# Mutating a nanobody against a DUF3006 protein

The target is a DUF3006 domain-containing protein from Eubacteriales.

Target sequence: MIVVVDRFEGKFAVIEFPDRTTKDVPLDNLPSSLKPGDCLLFDDGKYSVAPEETEKRKAIIRDMMKSMWSDK

Starting nanobody, numbered sequentially along the chain: QVQLQESGGGLVQAGESLRLSCAASGGISISYVMGWFRQAPGKEREFVASIYSLFGLTYAMDFVKGRFTISRDNSKNTLYLQMNSLKPEDTAVYYCAARYINVIGLQPSPPAYWGQGTQVTVSS

Predicted complex (target, then binder):
């Protein structure tokens, strides 16, 4: 499944899951050089980088930044 | 719970600058897109600019590009609009807005939150 780095707190990253719950994951259990907004593949208890998913979502959100304010 | 309070408006001469602030409270995080809108008398509210700190994204309309700069201080939970080279047509009430977007699902969540507005008046 795809998860996202929300923020860092000390030696942990706060990871958001598809159900909007969060988990504090030790940095030792994560790929290096992560930043807030990076997407990860979470599979079988392991986290790996998903740079294509990160860039895809960034581009989609960039296209929403004017129009996302109305409720259709 | 979410509250947005604008400040920094006033009366200025054409060509002068103003800096607007919007203090956010009630659980606004870097996962919220924040933005500025404006509404002149007799006109509809129009989008000016927005910022999404999680991805470092900013967007501004062409009619303010090069003159207005949006920024956000996440530690103070405060949104800014630096307005330079002001023109009489910039006269409006300026509104701060915030809305959560789910990065995984790529959908903005209702509602959008709005401040009360701050008046900017630019005389020639």
């Amino acid at each position: 499944m795809i998860v996202v780095v929300d923020r860092f707190e000390g030696k942990f990253a706060v990871i958001e899951f598809p159900d909007r719950t969060t988990k504090d994951v030790p940095l030792d259990n994560l790929p290096s050089s992560l930043k807030p907004g990076d997407c990860l593949l979470f599979d079988d208890g392991k986290y790996s980088v998903a740079p294509e998913e990160t860039e895809k979502r960034k581009a989609i959100i960039r296209d929403m930044m004017k129009s996302m304010w109305s409720d259709k | 719970q979410v509250q947005l309070q604008e400040s920094g408006g006033g009366l200025v001469q054409a060509g002068e600058s103003l800096r607007l602030s919007c203090a956010a409270s009630g659980g606004i995080s870097i996962s919220y897109v924040m933005g500025w809108f404006r509404q002149a008398p007799g006109k509809e509210r129009e989008f000016v600019a927005s910022i999404y700190s999680l991805f470092g994204l900013t967007y501004a309309m062409d009619f303010v590009k090069g003159r207005f700069t949006i920024s956000r201080d996440n530690s103070k939970n405060t949104l800014y609009l630096q307005m330079n080279s002001l023109k009489p047509e910039d006269t409006a009430v300026y509104y701060c807005a915030a809305r959560y977007i789910n990065v995984i699902g790529l959908q903005p969540s209702p509602p959008a939150y709005w401040g009360q507005g701050t008046q900017v008046t630019v005389s020639s």

All structures and binding effects here come from computed models of the complex, not from measurements.

## Trial 1

Mutating the binder's serine 50 to asparagine and arginine 99 to glycine does essentially nothing to predicted binding, so the starting design remains the running best. Gly99 gives up a salt bridge to target Asp71 and hydrogen bonds to the target backbone. Asn50 may compensate by packing against target Met65 and Trp69.

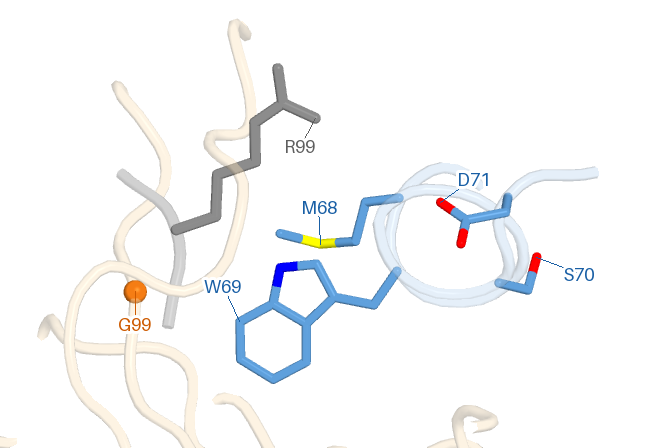
Arginine 99 to glycine, with the old residue gray, the new one orange, and target Met68, Trp69, Ser70 and Asp71 blue. Here and below, any dashes link polar atoms that lie close in one sampled model; a bond that most other predictions lack is treated as absent in the text.

## Trial 2

Swapped into the running best, phenylalanine 55 to glycine and tyrosine 100 to phenylalanine impair predicted binding. The first removes a ring lying against target Gly37, Lys58 and Ile61, and the second removes the hydroxyl that bonds to target Glu16. Either loss could be responsible.

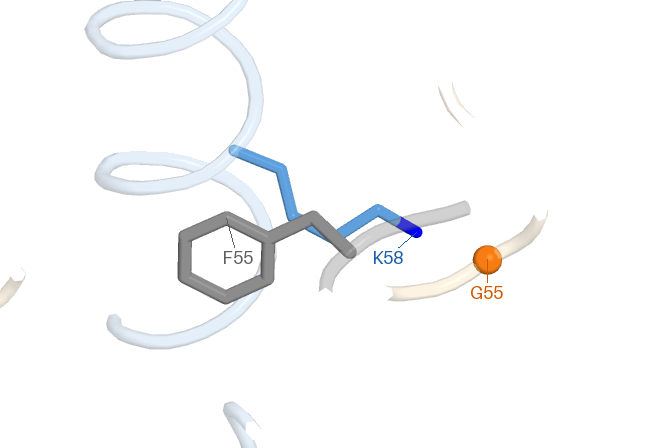
Phenylalanine 55 to glycine near target Lys58, with the old binder overlaid on the new pose.

## Trial 3

With tyrosine 52 to phenylalanine and tyrosine 59 to glutamate in place, the binder is predicted to match the running best, and neither is kept. Phe52 picks up target Met65, while Glu59 trades that same contact for a salt bridge to target Lys66, plausibly an even exchange.

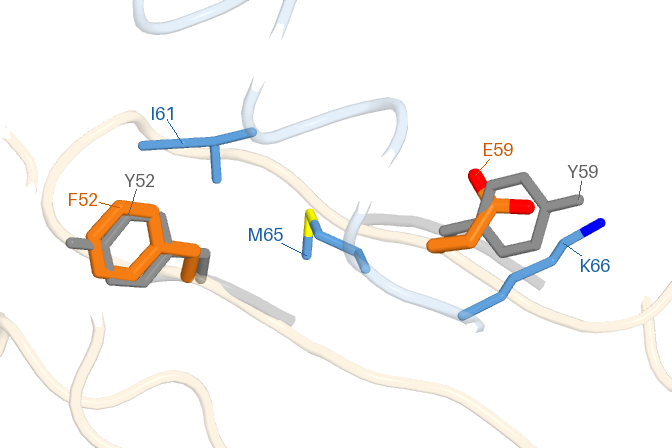
Tyrosine 52 to phenylalanine and tyrosine 59 to glutamate, with target Ile61, Met65 and Lys66.

## Trial 4

After leucine 57 to tyrosine and alanine 97 to tryptophan, predicted affinity decreases. Tyr57 adds hydrogen bonds to target Lys58 and Arg62, but binder positions 97 and 33 both lose target Trp69. The bulky Trp97 may disturb how that ring sits.

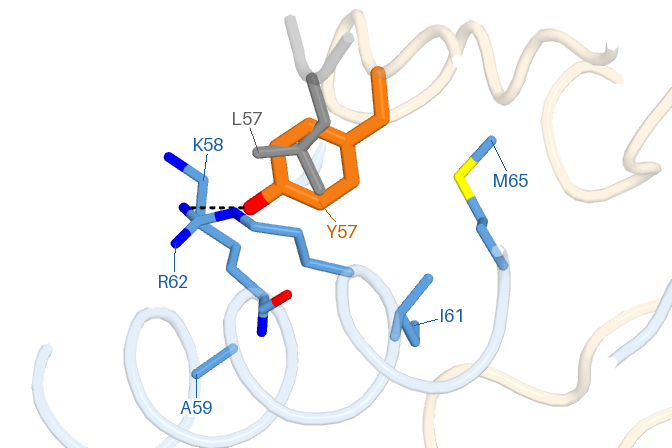
Leucine 57 to tyrosine, with target Lys58, Arg62 and Met65.

## Trial 5

Mutating phenylalanine 55 to tyrosine and glycine 105 to arginine improves predicted binding, and both are carried forward. Tyr55 preserves the ring's packing and adds a hydrogen bond to the backbone of target Gly37. Arg105 bonds to the backbone of target Pro18, where glycine has no stable contact. Their contributions cannot be separated.

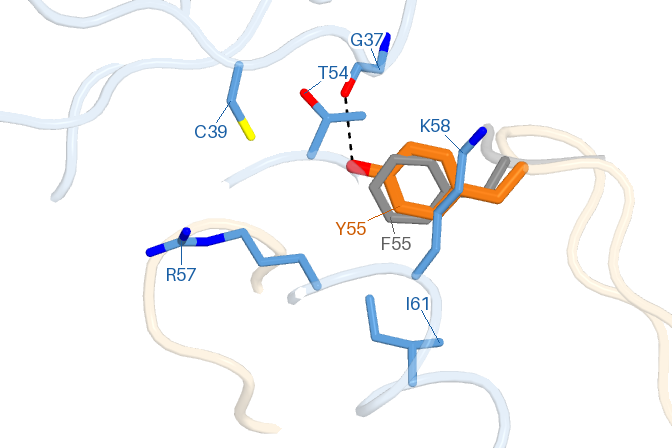
Phenylalanine 55 to tyrosine, with target Gly37, Lys58 and Ile61.

## Trial 6

Introduced together, tyrosine 52 to asparagine and leucine 106 to asparagine impair modelled binding. Both positions lose contact with target Ile61, although Asn52 now meets target Met65. Small polar amides probably cover this hydrophobic part of the helix poorly.

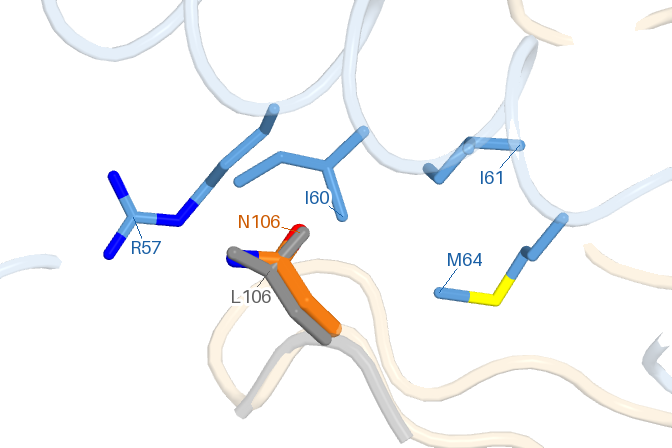
Leucine 106 to asparagine, with target Arg57, Ile60 and Ile61.

## Trial 7

With leucine 106 to phenylalanine alone, the binder is expected to underperform the running best. The ring retains target Arg57 and Ile60 but touches Lys56 in place of Ile61. Since both side chains are hydrophobic, leucine's shape seems to matter.

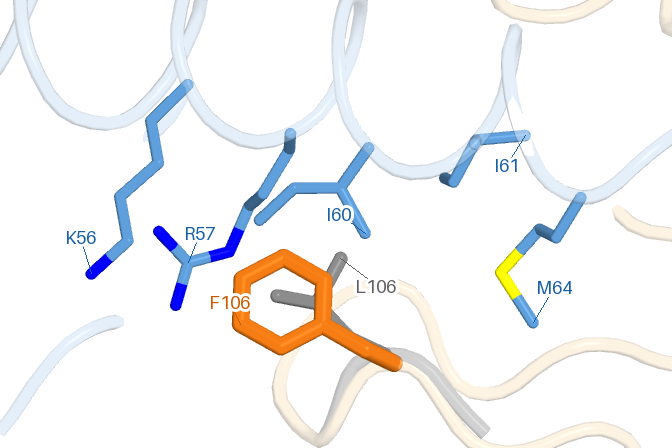
Leucine 106 to phenylalanine, with target Lys56, Arg57, Ile60 and Ile61.

## Trial 8

The leucine 54 to phenylalanine variant's predicted affinity increases, making it the running best. Like leucine, Phe54 rests against target Pro36 and Gly37, but it also reaches Val4 and Asp6 on a target strand. That wider coverage likely helps, as may a new hydrogen bond from binder Asn102 to the backbone of target Pro18.

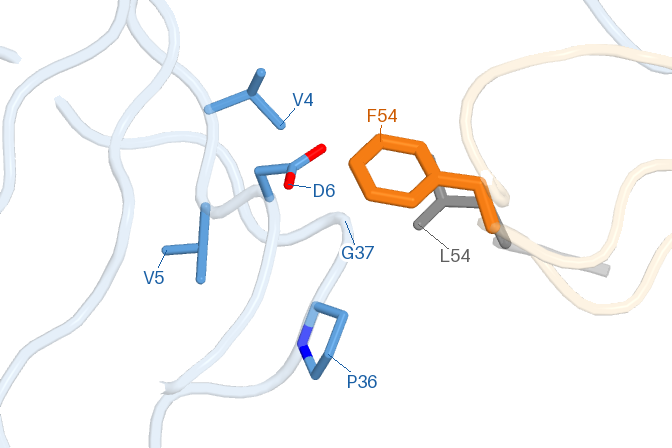
Leucine 54 to phenylalanine, with target Val4, Asp6, Pro36 and Gly37.

## Trial 9

Mutating serine 50 to threonine and isoleucine 104 to leucine reduces predicted binding. Thr50 exchanges a hydrogen bond to the backbone of target Met65 for one to Trp69, and packs against both. Leu104 keeps all of isoleucine's partners, so the contacts offer no clear explanation.

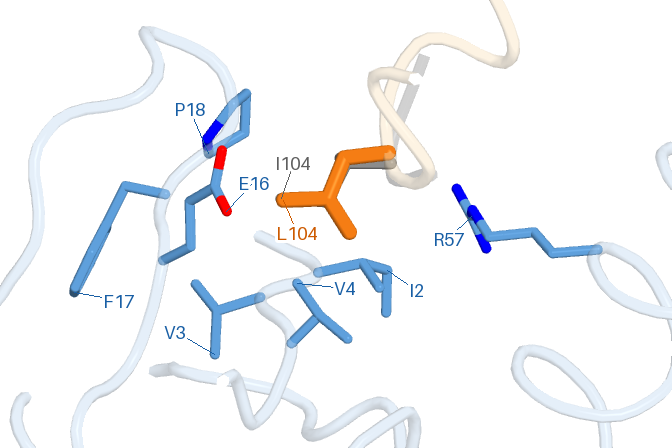
Isoleucine 104 to leucine, with target Ile2, Val4, Phe17 and Pro18.

## Trial 10

Placed in the running best, alanine 97 to phenylalanine and tyrosine 100 to phenylalanine severely impair predicted binding. Phe100 loses both the hydrogen bond to target Glu16 and the packing against Arg20. Phe97 still touches target Trp69, but may crowd a space that suits alanine.

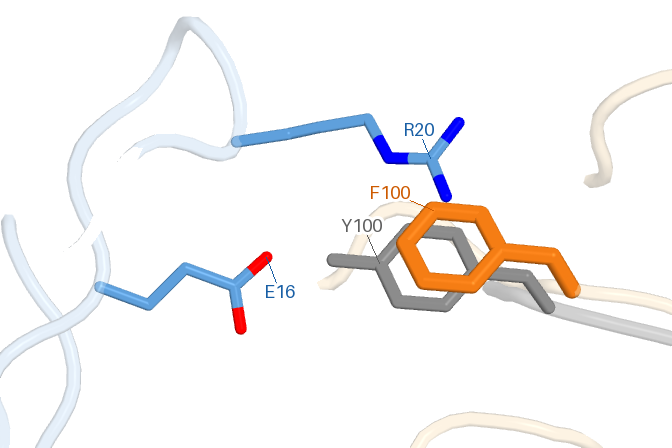
Tyrosine 100 to phenylalanine, with target Glu16 and Arg20.

## Trial 11

With alanine 97 to methionine and isoleucine 104 to leucine, the binder is predicted to fall far below the running best. Both positions keep their partners, yet binder Val33, Met61 and Arg99 lose packing against target Trp69, Lys66 and Met68, respectively. This again suggests crowding at binder position 97, though Leu104 may share the blame.

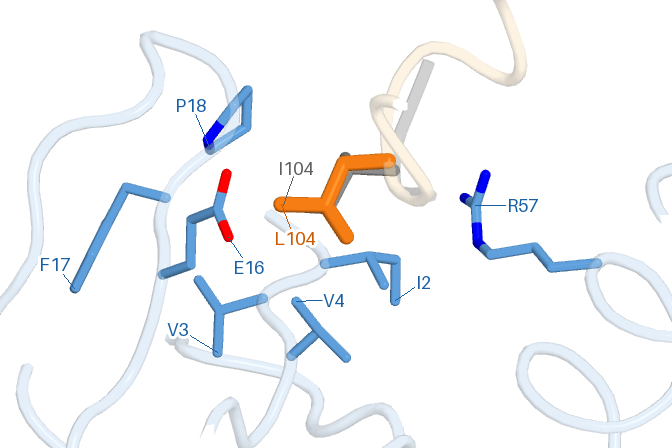
Isoleucine 104 to leucine, with target Val3, Val4, Phe17 and Arg57.

## Trial 12

After serine 31 to tyrosine and arginine 99 to lysine, computed affinity drops sharply. The mutated residues' contacts do not show why: Tyr31 bonds to target Asp6, and Lys99 reproduces arginine's interactions. The cost may be indirect, as binder Tyr100 and Asn102 lose their hydrogen bonds to target Glu16 and Pro18.

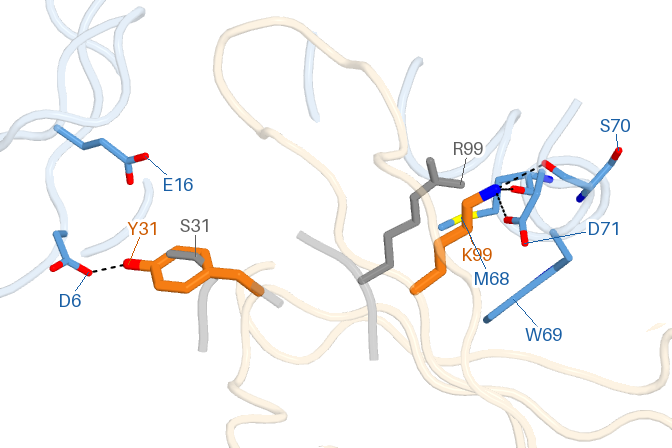
Serine 31 to tyrosine and arginine 99 to lysine, with target Asp6, Trp69 and Asp71.

## Trial 13

Mutating glycine 35 to lysine and phenylalanine 54 to arginine reduces predicted binding. Arg54 forms salt bridges with target Asp6 and Glu16 but gives up packing against Val4 and Pro36. Lys35 reaches target Ser67 and Trp69 while neighboring contacts rearrange. The new polar interactions apparently fail to repay the lost packing.

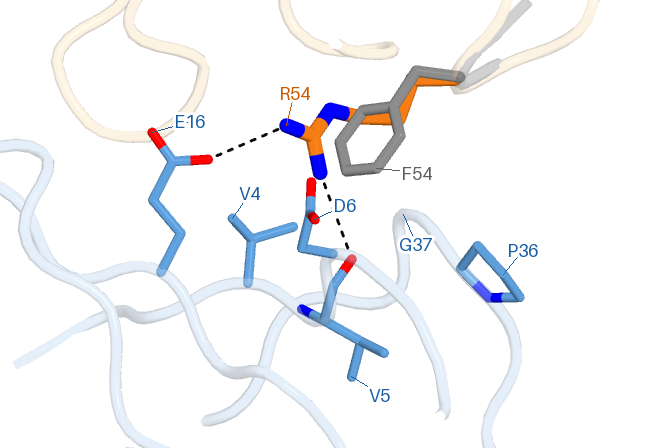
Phenylalanine 54 to arginine, with target Val4, Asp6, Glu16 and Pro36.

## Trial 14

Swapped into the running best, serine 31 to arginine and valine 33 to leucine boost predicted binding, and both are kept. Where serine only grazes target Asp6, Arg31 forms salt bridges with Asp6 and Glu16, engaging this acidic pair without sacrificing the binder's Phe54. Leu33 keeps target Trp69 and shifts from Met68 to Met65, which may also contribute.

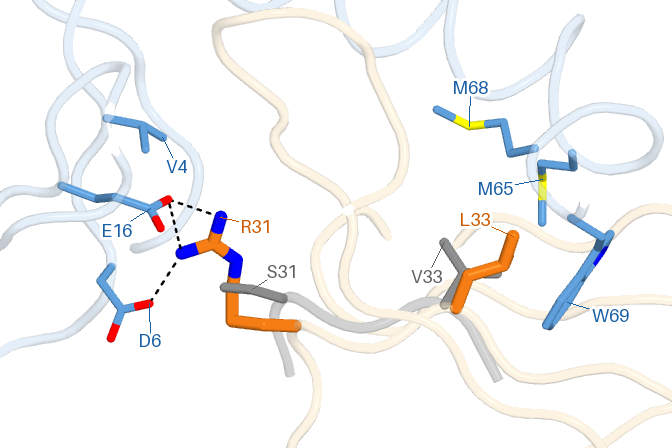
Serine 31 to arginine and valine 33 to leucine, with target Asp6, Glu16, Met65 and Trp69.

## Trial 15

With arginine 31 to serine and tyrosine 55 to tryptophan in place, the binder is expected to trail the running best by a wide margin. The salt bridges to target Asp6 and Glu16 disappear. Trp55 adds packing against target Arg57 but lacks the hydrogen bond to Gly37, so extra surface seems a poor substitute for these polar contacts.

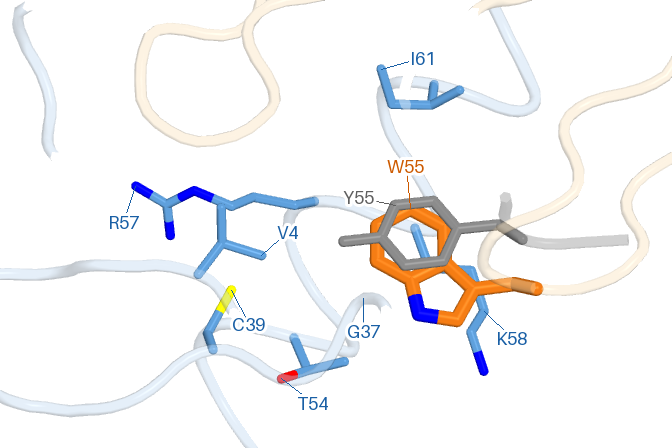
Tyrosine 55 to tryptophan, with target Gly37, Arg57, Lys58 and Ile61.

## Trial 16

After arginine 99 to tyrosine and isoleucine 104 to tyrosine, predicted affinity decreases greatly. Tyr99 loses arginine's hydrogen bonds and its salt bridge to target Asp71. Tyr104 finds new hydrogen bonds but loses target Ile2, Val3 and the backbone bond to Arg57. Since losing binder Arg99 is tolerated in trial 1, Tyr104 is the likelier cause.

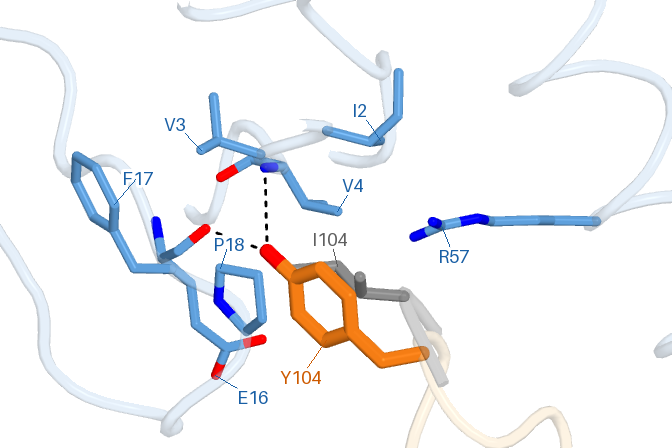
Isoleucine 104 to tyrosine, with target Val4, Glu16, Phe17 and Arg57.

## Trial 17

Mutating isoleucine 101 to threonine and isoleucine 104 to asparagine strongly reduces modelled binding. Thr101 still touches target Met68. Asn104 bonds to target Arg57 but abandons Ile2, Val3, Val4, Phe17 and Pro18, a nonpolar patch that presumably has little to offer an amide.

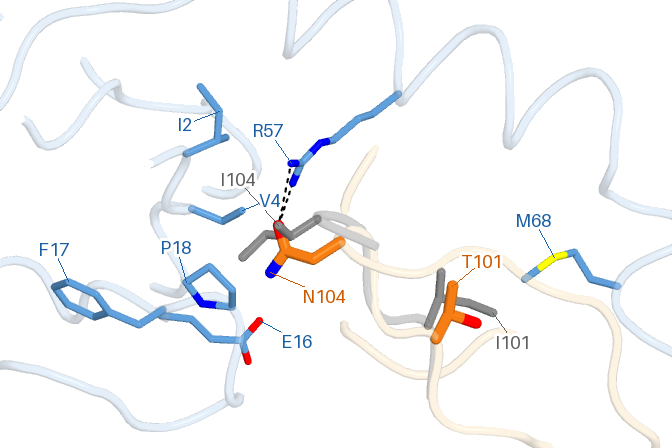
Isoleucine 101 to threonine and isoleucine 104 to asparagine, with target Val4, Phe17, Arg57 and Met68.

## Trial 18

Introduced together, tyrosine 55 to asparagine and leucine 106 to phenylalanine greatly impair predicted binding. Asn55 loses target Gly37 and only brushes Lys58 and Ile61. Phe106 keeps leucine's partners and adds target Met64, but is already unfavorable alone in trial 7, so both mutations may contribute.

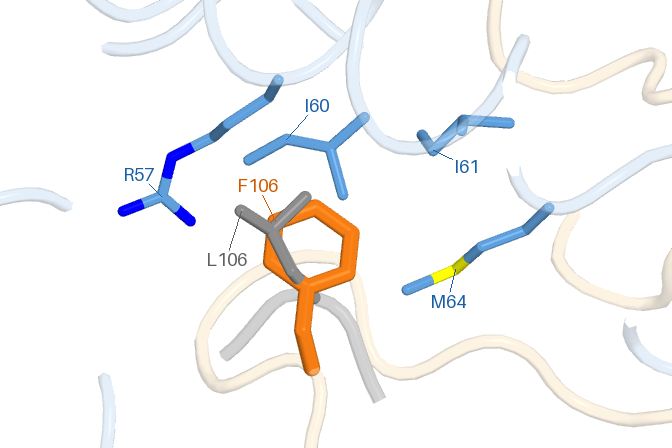
Leucine 106 to phenylalanine, with target Arg57, Ile60, Ile61 and Met64.

## What this target wants from a binder

The best design overall comes from trial 14 and is predicted to bind far better than the start, with a confidently modelled interface. It carries serine 31 to arginine, valine 33 to leucine, leucine 54 to phenylalanine, phenylalanine 55 to tyrosine and glycine 105 to arginine.

Final sequence: QVQLQESGGGLVQAGESLRLSCAASGGISIRYLMGWFRQAPGKEREFVASIYSFYGLTYAMDFVKGRFTISRDNSKNTLYLQMNSLKPEDTAVYYCAARYINVIRLQPSPPAYWGQGTQVTVSS

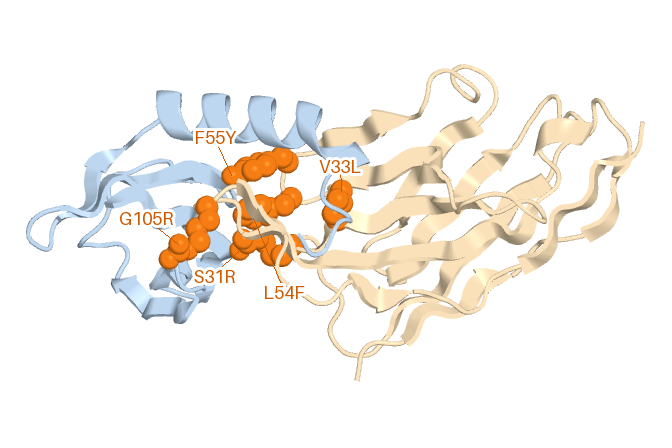
The final complex, with the target pale blue, the binder pale orange and the mutated side chains as orange spheres.

The predictions favor closely fitted hydrophobic side chains: binder Ile104 against target Val4 and Phe17, Leu106 against the target helix at Ile60 and Ile61, and Leu33, Phe37 and Phe47 around target Trp69. They also favor aromatic rings at binder positions 54 and 55, with Phe54 the only gain shown in isolation.

Around this packing, the favored polar contacts join binder Arg31 to target Asp6 and Glu16, Tyr100 to target Glu16, and Tyr55 and Arg105 to the target backbone. Binder Arg99 pairs with target Asp71, but appears dispensable when Asn50 accompanies its loss.

The predictions argue against enlarging binder Ala97, replacing Ile104 or Leu106, shrinking position 55, or removing the Tyr100 hydroxyl, although most of that evidence comes from paired mutations. New hydrogen bonds or salt bridges look most promising where the existing packing largely survives.